The target is a bacterial IS3 family transposase, or possibly one domain of it. The site is a largely helical surface where hydrophobic side chains lie among charged ones, and the binder is an 80-residue helical minibinder.

Target sequence: MINFTRKKTSRKKHSAAFKAQVAIEAIKEQETLSELSKRFGVHPQMISTWKREFLSRSPEIFSTKAPDEEDEKRE

Starting binder: SNENDERFEAIIVGFSAMIALLKRAKRGEISLDDAKRRIRNILKRLFKIAKEKEQKDLVKKVRSTADEFIKKLEKEKAAQ

In silico complex, binder last:
Amino acid sequence: MINFTRKKTSRKKHSAAFKAQVAIEAIKEQETLSELSKRFGVHPQMISTWKREFLSRSPEIFSTKAPDEEDEKRE
Amino acid sequence: SNENDERFEAIIVGFSAMIALLKRAKRGEISLDDAKRRIRNILKRLFKIAKEKEQKDLVKKVRSTADEFIKKLEKEKAAQ
């Protein structure tokens, strides 16, 4: 079915650390995707994909509420 | 192996939560002081999550980035 997941399309082997670094810079929105692409050597579509993947995860796992304020949700 | 990947992902999710708090403060939905306190709490958790040097360096980068955005927002509010 899917034998060559995301690994088959890259010979550079983008580590999780590298992807995270690139995603942070994209989330900052201080550079265009084109500028980030030149700086990191990564295609703009891939940067956009990584940013979307990270942002689609729930920020709620790091609760923006103080623990004492979570009585209604049960920590 | 996969645990390291999960830690990197958690750090990015924590960063996105910090950005969401700052956006809420910019819109006046919460105070900037409240956002800063909550961001500080998230950073404490991220420093506990980070085990490898690259993860710790990433949390430091995230902290300095949040500080930059906080200072920018403080200037914007002072100009009003």

At the start, the binder's first helix lies across target A16, A20, I24, I27 and F54, its second meets target F62, and its third reaches target E25 and K28. None of these binders has been made or assayed, so all structures and binding effects are predictions. Each mutant is built on the current lead, initially the starting binder, and compared with it.

## Mutant 1: E9L+G14A+R45K

Binder E9 rests on target F54 and pairs with target R57, while binder R45 contacts target F62 and binder G14 grazes it. Consider E9L+G14A+R45K, which is predicted to leave binding about the same, so the lead stays.

The binder shifts: its L9 lies against target F54 and R57, its A14 reaches target F62, and its K45 moves to target K65. New contacts may offset the lost salt bridge.

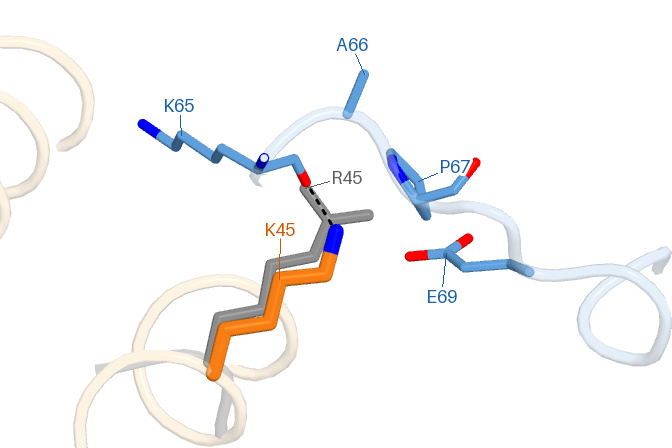
R45K near target K65, A66, P67 and E69, with the old binder laid onto the new pose; old side chains are gray, new ones orange and target residues blue. Here and below, any dashes link polar atoms that lie close in one sampled model; only those that persist from model to model count as bonds in the text.

## Mutant 2: G14L+I42E+V62Q

Binder G14 brushes target F62, binder I42 sits against it, and binder V62 skims target I24. For the G14L+I42E+V62Q variant, predicted binding deteriorates sharply, and the edits are dropped.

No reliable placement emerges. Bulk or charge beside the target's F62 ring could be responsible, but the edits cannot be separated.

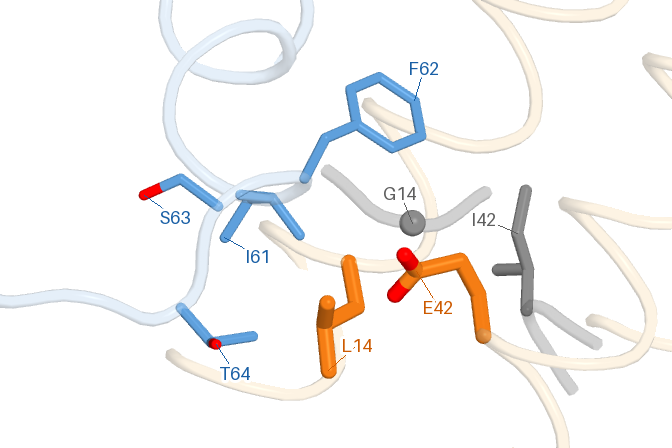
I42E and G14L near target I61, F62, S63 and T64.

## Mutant 3: V13F+R45G+F69E

Binder V13 nestles against target P59, I61 and F62, binder R45 against target F62, and binder F69 against target K28. Think of V13F+R45G+F69E as a predicted downgrade to binding, which we set aside.

The model cannot settle on an arrangement. Crowding at binder position 13, or the loss of either large side chain, might be the cause.

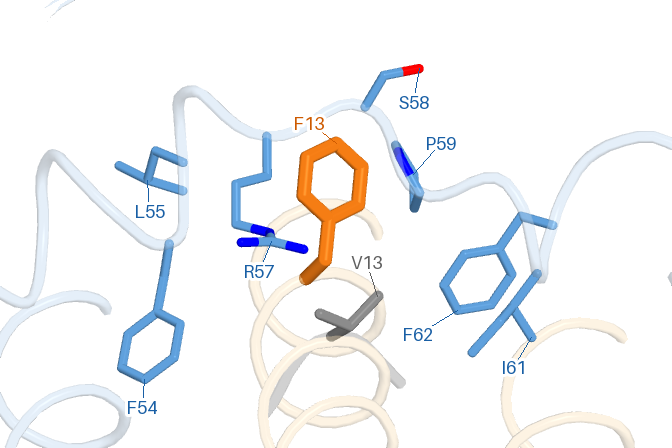
V13F amid target F54, R57, P59, I61 and F62.

## Mutant 4: F8H+V13L

Binder F8 covers target A16, A17 and A20, and binder V13 meets target P59, I61 and F62. With F8H+V13L in place, modelled binding is weaker than for the current lead, which stands.

The docking is uncertain. Histidine may be too polar for the alanine patch, or leucine too large for valine's place.

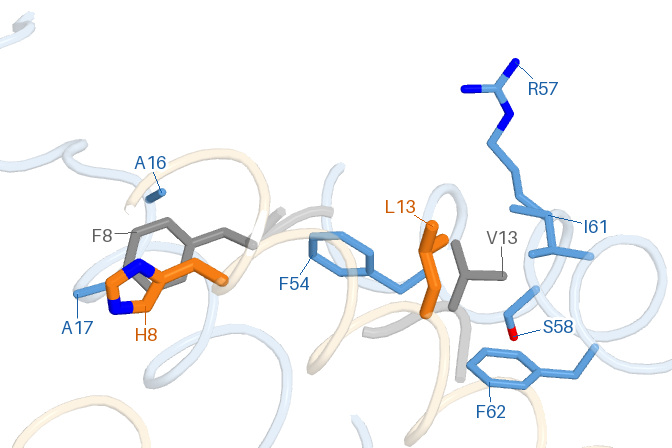
V13L and F8H near target A16, A17, F54, I61 and F62.

## Mutant 5: K61E

Binder K61 forms a salt bridge with target E25 but lies near the positive target K28. Consider K61E, which is predicted to improve binding and becomes the current lead.

Binder E61 hydrogen-bonds to target Q21. That bond and relief from the target's K28 plausibly outweigh the new like-charge pairings, binder E61 with target E25 and binder E9 with target E53.

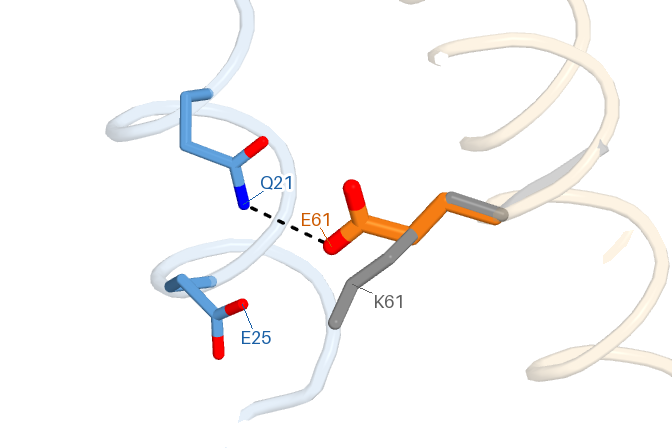
K61E beside target Q21 and E25, with the old binder laid onto the new pose.

## Mutant 6: F15Y

Binder F15 lies on target I24, I27 and K28. For the F15Y variant, computed binding falls steeply, so phenylalanine stays.

The tyrosine keeps both target isoleucines, but it and binder F69 lose target K28. A hydroxyl is probably costly to accommodate in this hydrophobic spot.

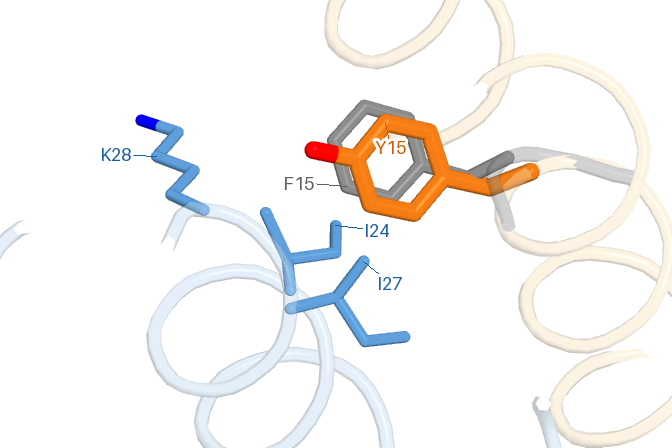
F15Y against target I24, I27 and K28.

## Mutant 7: E9P+N41R

Binder E9 touches target F54 and pairs with target R57, close to the negative target E53; binder N41 just reaches target D68. Think of E9P+N41R as a predicted upgrade to binding, and both edits carry forward.

Binder P9 rests on target F54 and R57 without a charge, while binder R41 forms a salt bridge with target E69. Binder V13 also gains target L55. Either edit could supply the benefit.

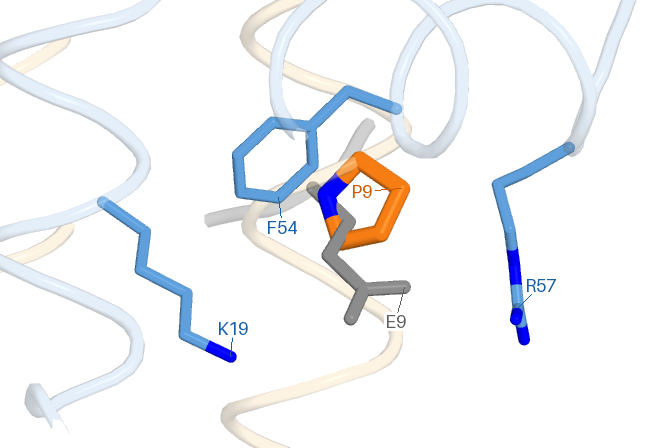
E9P near target K19, F54 and R57.

## Mutant 8: F8K+R45T

Binder F8 spans target A16, A17 and A20, and binder R45 now leans on target I61. With F8K+R45T in place, predicted binding is far weaker than for the current lead, and both edits are discarded.

No dependable complex is modelled. Lysine seems a poor cover for alanine methyl groups, though the shorter threonine may contribute.

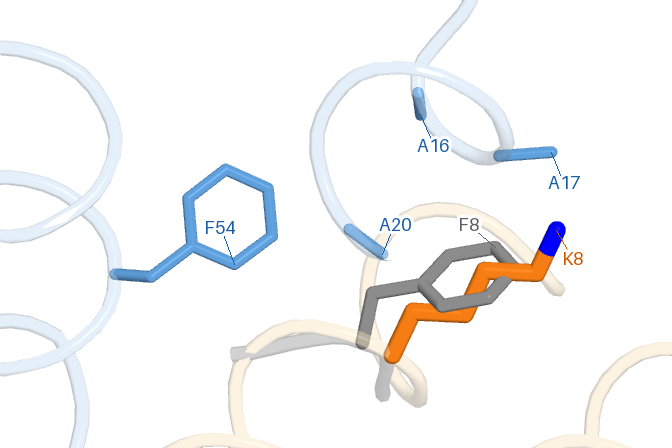
F8K by target A16, A17, A20 and F54.

## Mutant 9: D5Y+R38M

Binder D5 grazes target A16, while binder R38 hydrogen-bonds to the target's T64 backbone and pairs with target D68. Consider D5Y+R38M, which is expected to worsen binding and is not kept.

The binder shifts, its Y5 only skims target E60, and its M38 finds no lasting partner. Binder F69 also leaves target K28 and Q30. Losing arginine's polar contacts is one plausible cause.

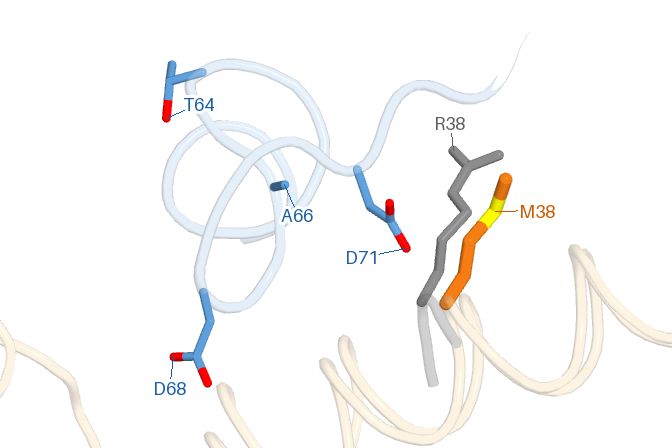
R38M near target T64, A66, D68 and D71.

## Mutant 10: E61L

Binder E61 hydrogen-bonds to target Q21, close to target E25. For the E61L variant, modelled binding deteriorates greatly, so glutamate remains.

Leucine touches target I24 but cannot make the hydrogen bond, and binder F69 loses target Q30. The polar link apparently matters more than escaping a like charge.

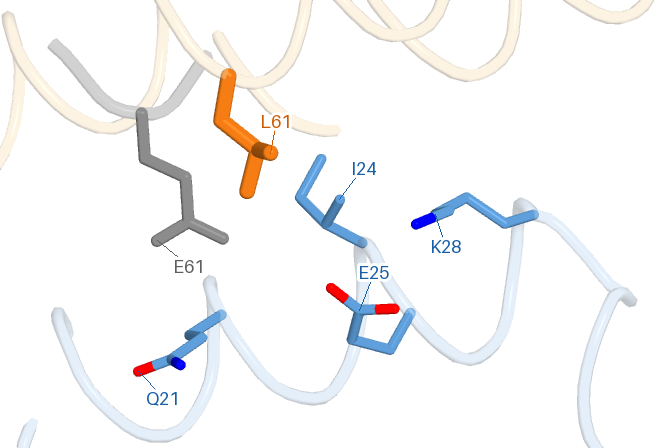
E61L among target Q21, I24, E25 and K28.

## Mutant 11: F8Y

Binder F8 lies over target A16, A17 and A20. Think of F8Y as a neutral edit for predicted binding, leaving the lead unchanged.

Tyrosine covers the same alanines, although binder F69 slips off target K28. The six-membered ring seems to be what counts, with room here for a hydroxyl, unlike at binder position 15.

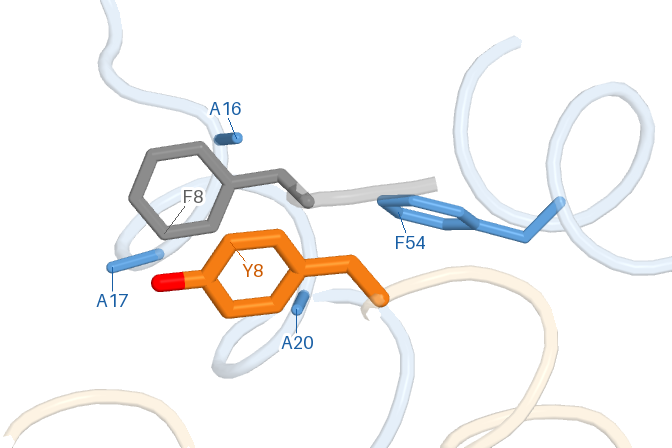
F8Y over target A16, A17 and A20, with F54 nearby.

## Mutant 12: R45V+L58A

Binder R45 contacts target I61, and binder L58 sits against target Q21 and I24. With R45V+L58A in place, computed binding is weaker than for the current lead, which we retain.

Binder V45 has no consistent partner, binder A58 hardly reaches target I24, and binder F69 loses target K28 and Q30. Both replacements are shorter, so lost reach is a likely explanation.

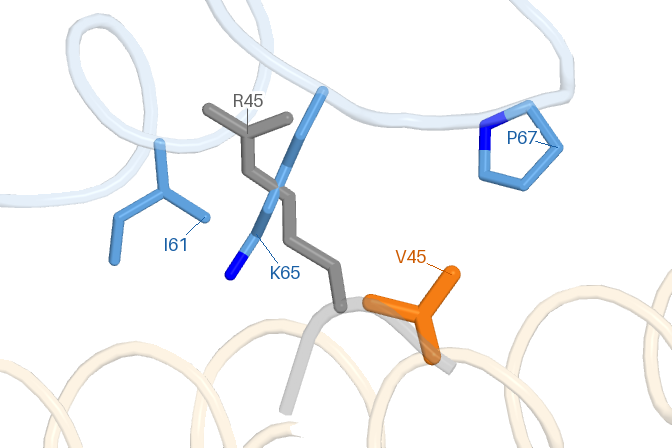
R45V near target I61, K65 and P67.

## Mutant 13: L58E

Binder L58 rests against target Q21 and I24. Consider L58E, which is predicted to worsen binding severely and is rejected.

The binder no longer has a well-defined placement. Burying a carboxylate against the target's I24 is probably unfavorable, which suggests this position needs a hydrophobic side chain.

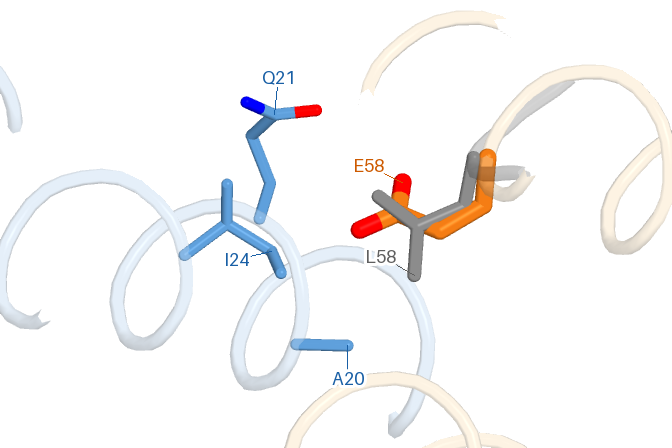
L58E near target A20, Q21 and I24, with the variant laid onto the earlier design's pose.

## Mutant 14: A10I+I12V+I42T

Binder A10 brushes target I61, binder I12 contacts target A20, A23, I24 and F54, and binder I42 now lacks a regular partner. For the A10I+I12V+I42T variant, predicted binding improves, and it becomes the current lead.

Binder I10 and T42 both meet target F62, while binder V12 gives up only target A23. Enclosing the target's ring more fully may help, but no single edit can be credited.

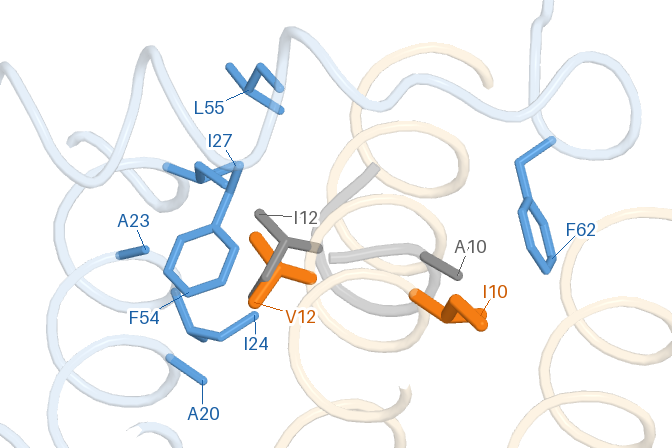
I12V and A10I near target A20, I24, F54 and F62.

## Mutant 15: D34V

Binder D34 makes no lasting contact with the target. Think of D34V as an edit expected to leave binding essentially unchanged; it is not adopted.

Valine finds no partner either, presumably because the position lies outside the interface.

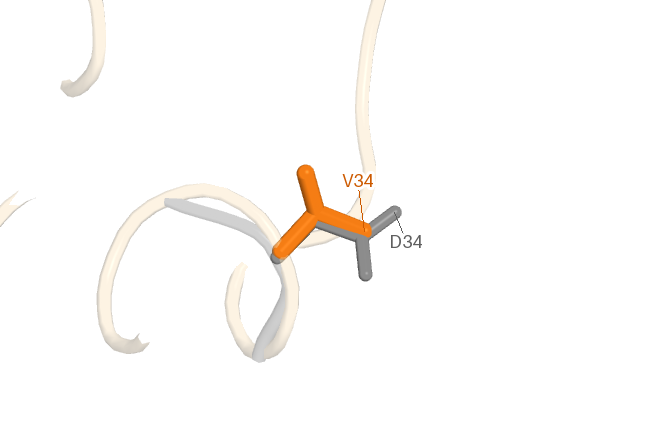
D34V with the old binder laid onto the new pose and no target residue close enough to draw.

## Mutant 16: G14W+E54D

Binder G14 lightly touches target F62, and binder E54 rests on target A17. With G14W+E54D in place, predicted binding is much weaker than for the current lead, so neither edit stays.

The binder moves, its W14 meets target I61 and P67, and its D54 scarcely reaches target A17. Since alanine was tolerated at position 14 but leucine's mutant also failed, bulk is a suspect, though never tested alone.

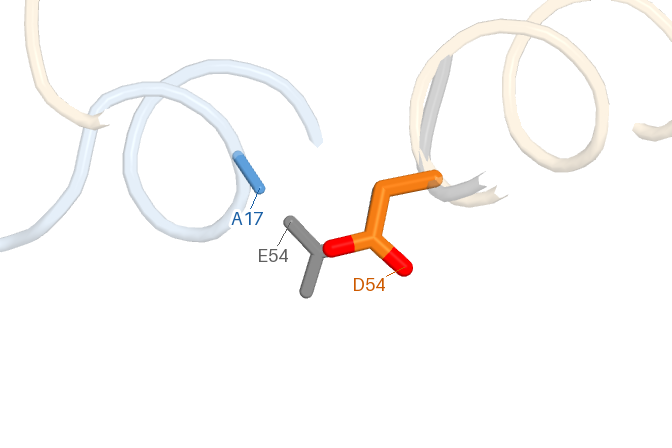
E54D beside target A17, with the old binder laid onto the new pose.

## Mutant 17: P9D

Binder P9 lies against target F54 and R57. Consider P9D, which is predicted to improve binding and takes over as the current lead.

Aspartate keeps target F54 and restores the salt bridge to target R57, despite the nearby target E53. The binder shifts, its V13 gaining target F54, R57 and I61 while its S16 and E54 lose target I27 and A17. The salt bridge and new seating probably both help.

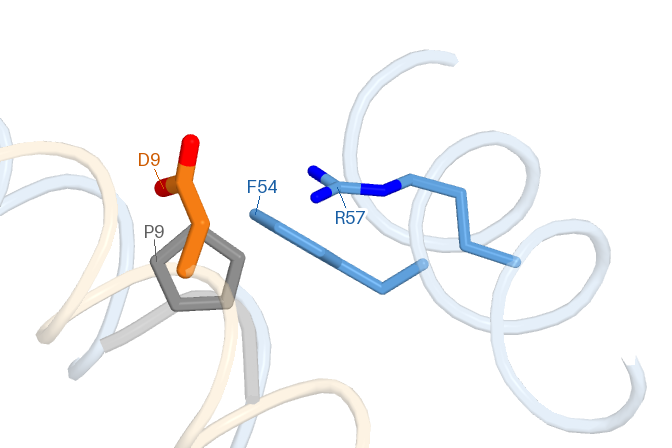
P9D beside target F54 and R57.

## Mutant 18: F8G+D34K

Binder F8 covers target A16, A17 and A20, while binder D34 has no stable partner. For the F8G+D34K variant, computed binding drops heavily, and the lead holds.

Binder G8 only grazes target A20, binder K34 skims target D68, and binder D9 loses its salt bridge. Because position 34 accepted valine, the missing ring is the likelier cause.

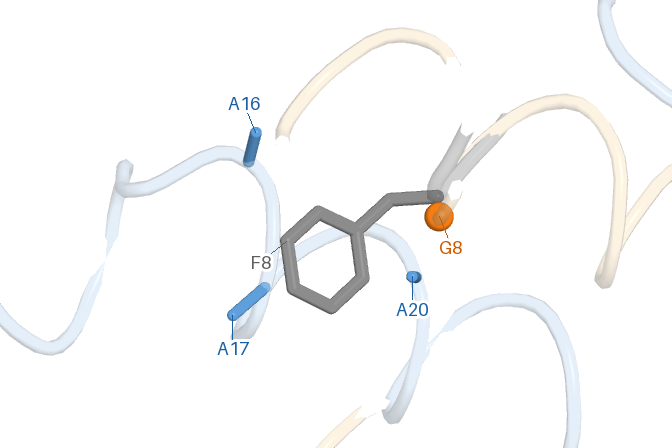
F8G near target A16, A17 and A20.

## What the target asks of a binder

The best design is mutant 17, carrying E9D+A10I+I12V+N41R+I42T+K61E relative to the start. Its predicted binding is far better than the starting binder's, and its interface is modelled with confidence.

Final binder: SNENDERFDIIVVGFSAMIALLKRAKRGEISLDDAKRRIRRTLKRLFKIAKEKEQKDLVKEVRSTADEFIKKLEKEKAAQ

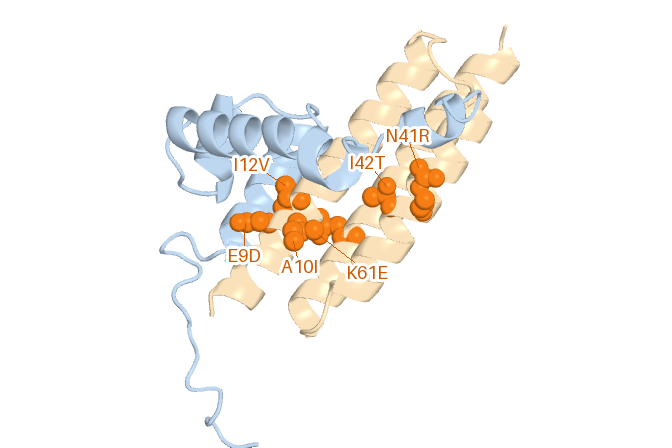
The whole final complex, with the target pale blue, the binder pale orange and side chains that differ from the start as orange spheres.

The predictions favor a hydrophobic center: phenylalanine or tyrosine at binder position 8 over the target's alanines, phenylalanine at binder 15 against target I24 and I27, and leucine at binder 58 against target I24. Compact valines at binder 12 and 13 meet target F54, while binder I10, V13, T42, R45 and L46 surround target F62. Around this center, they favor aspartate at binder 9 for target R57 and glutamate at binder 61 for target Q21, even with like charges nearby.

They disfavor a hydroxyl on the ring at binder 15, a negative charge at 58 and leucine at 61. On less certain evidence from combined edits, they also argue against losing the large ring at binder 8, adding bulk at 13 or 14, and putting a short side chain at 45.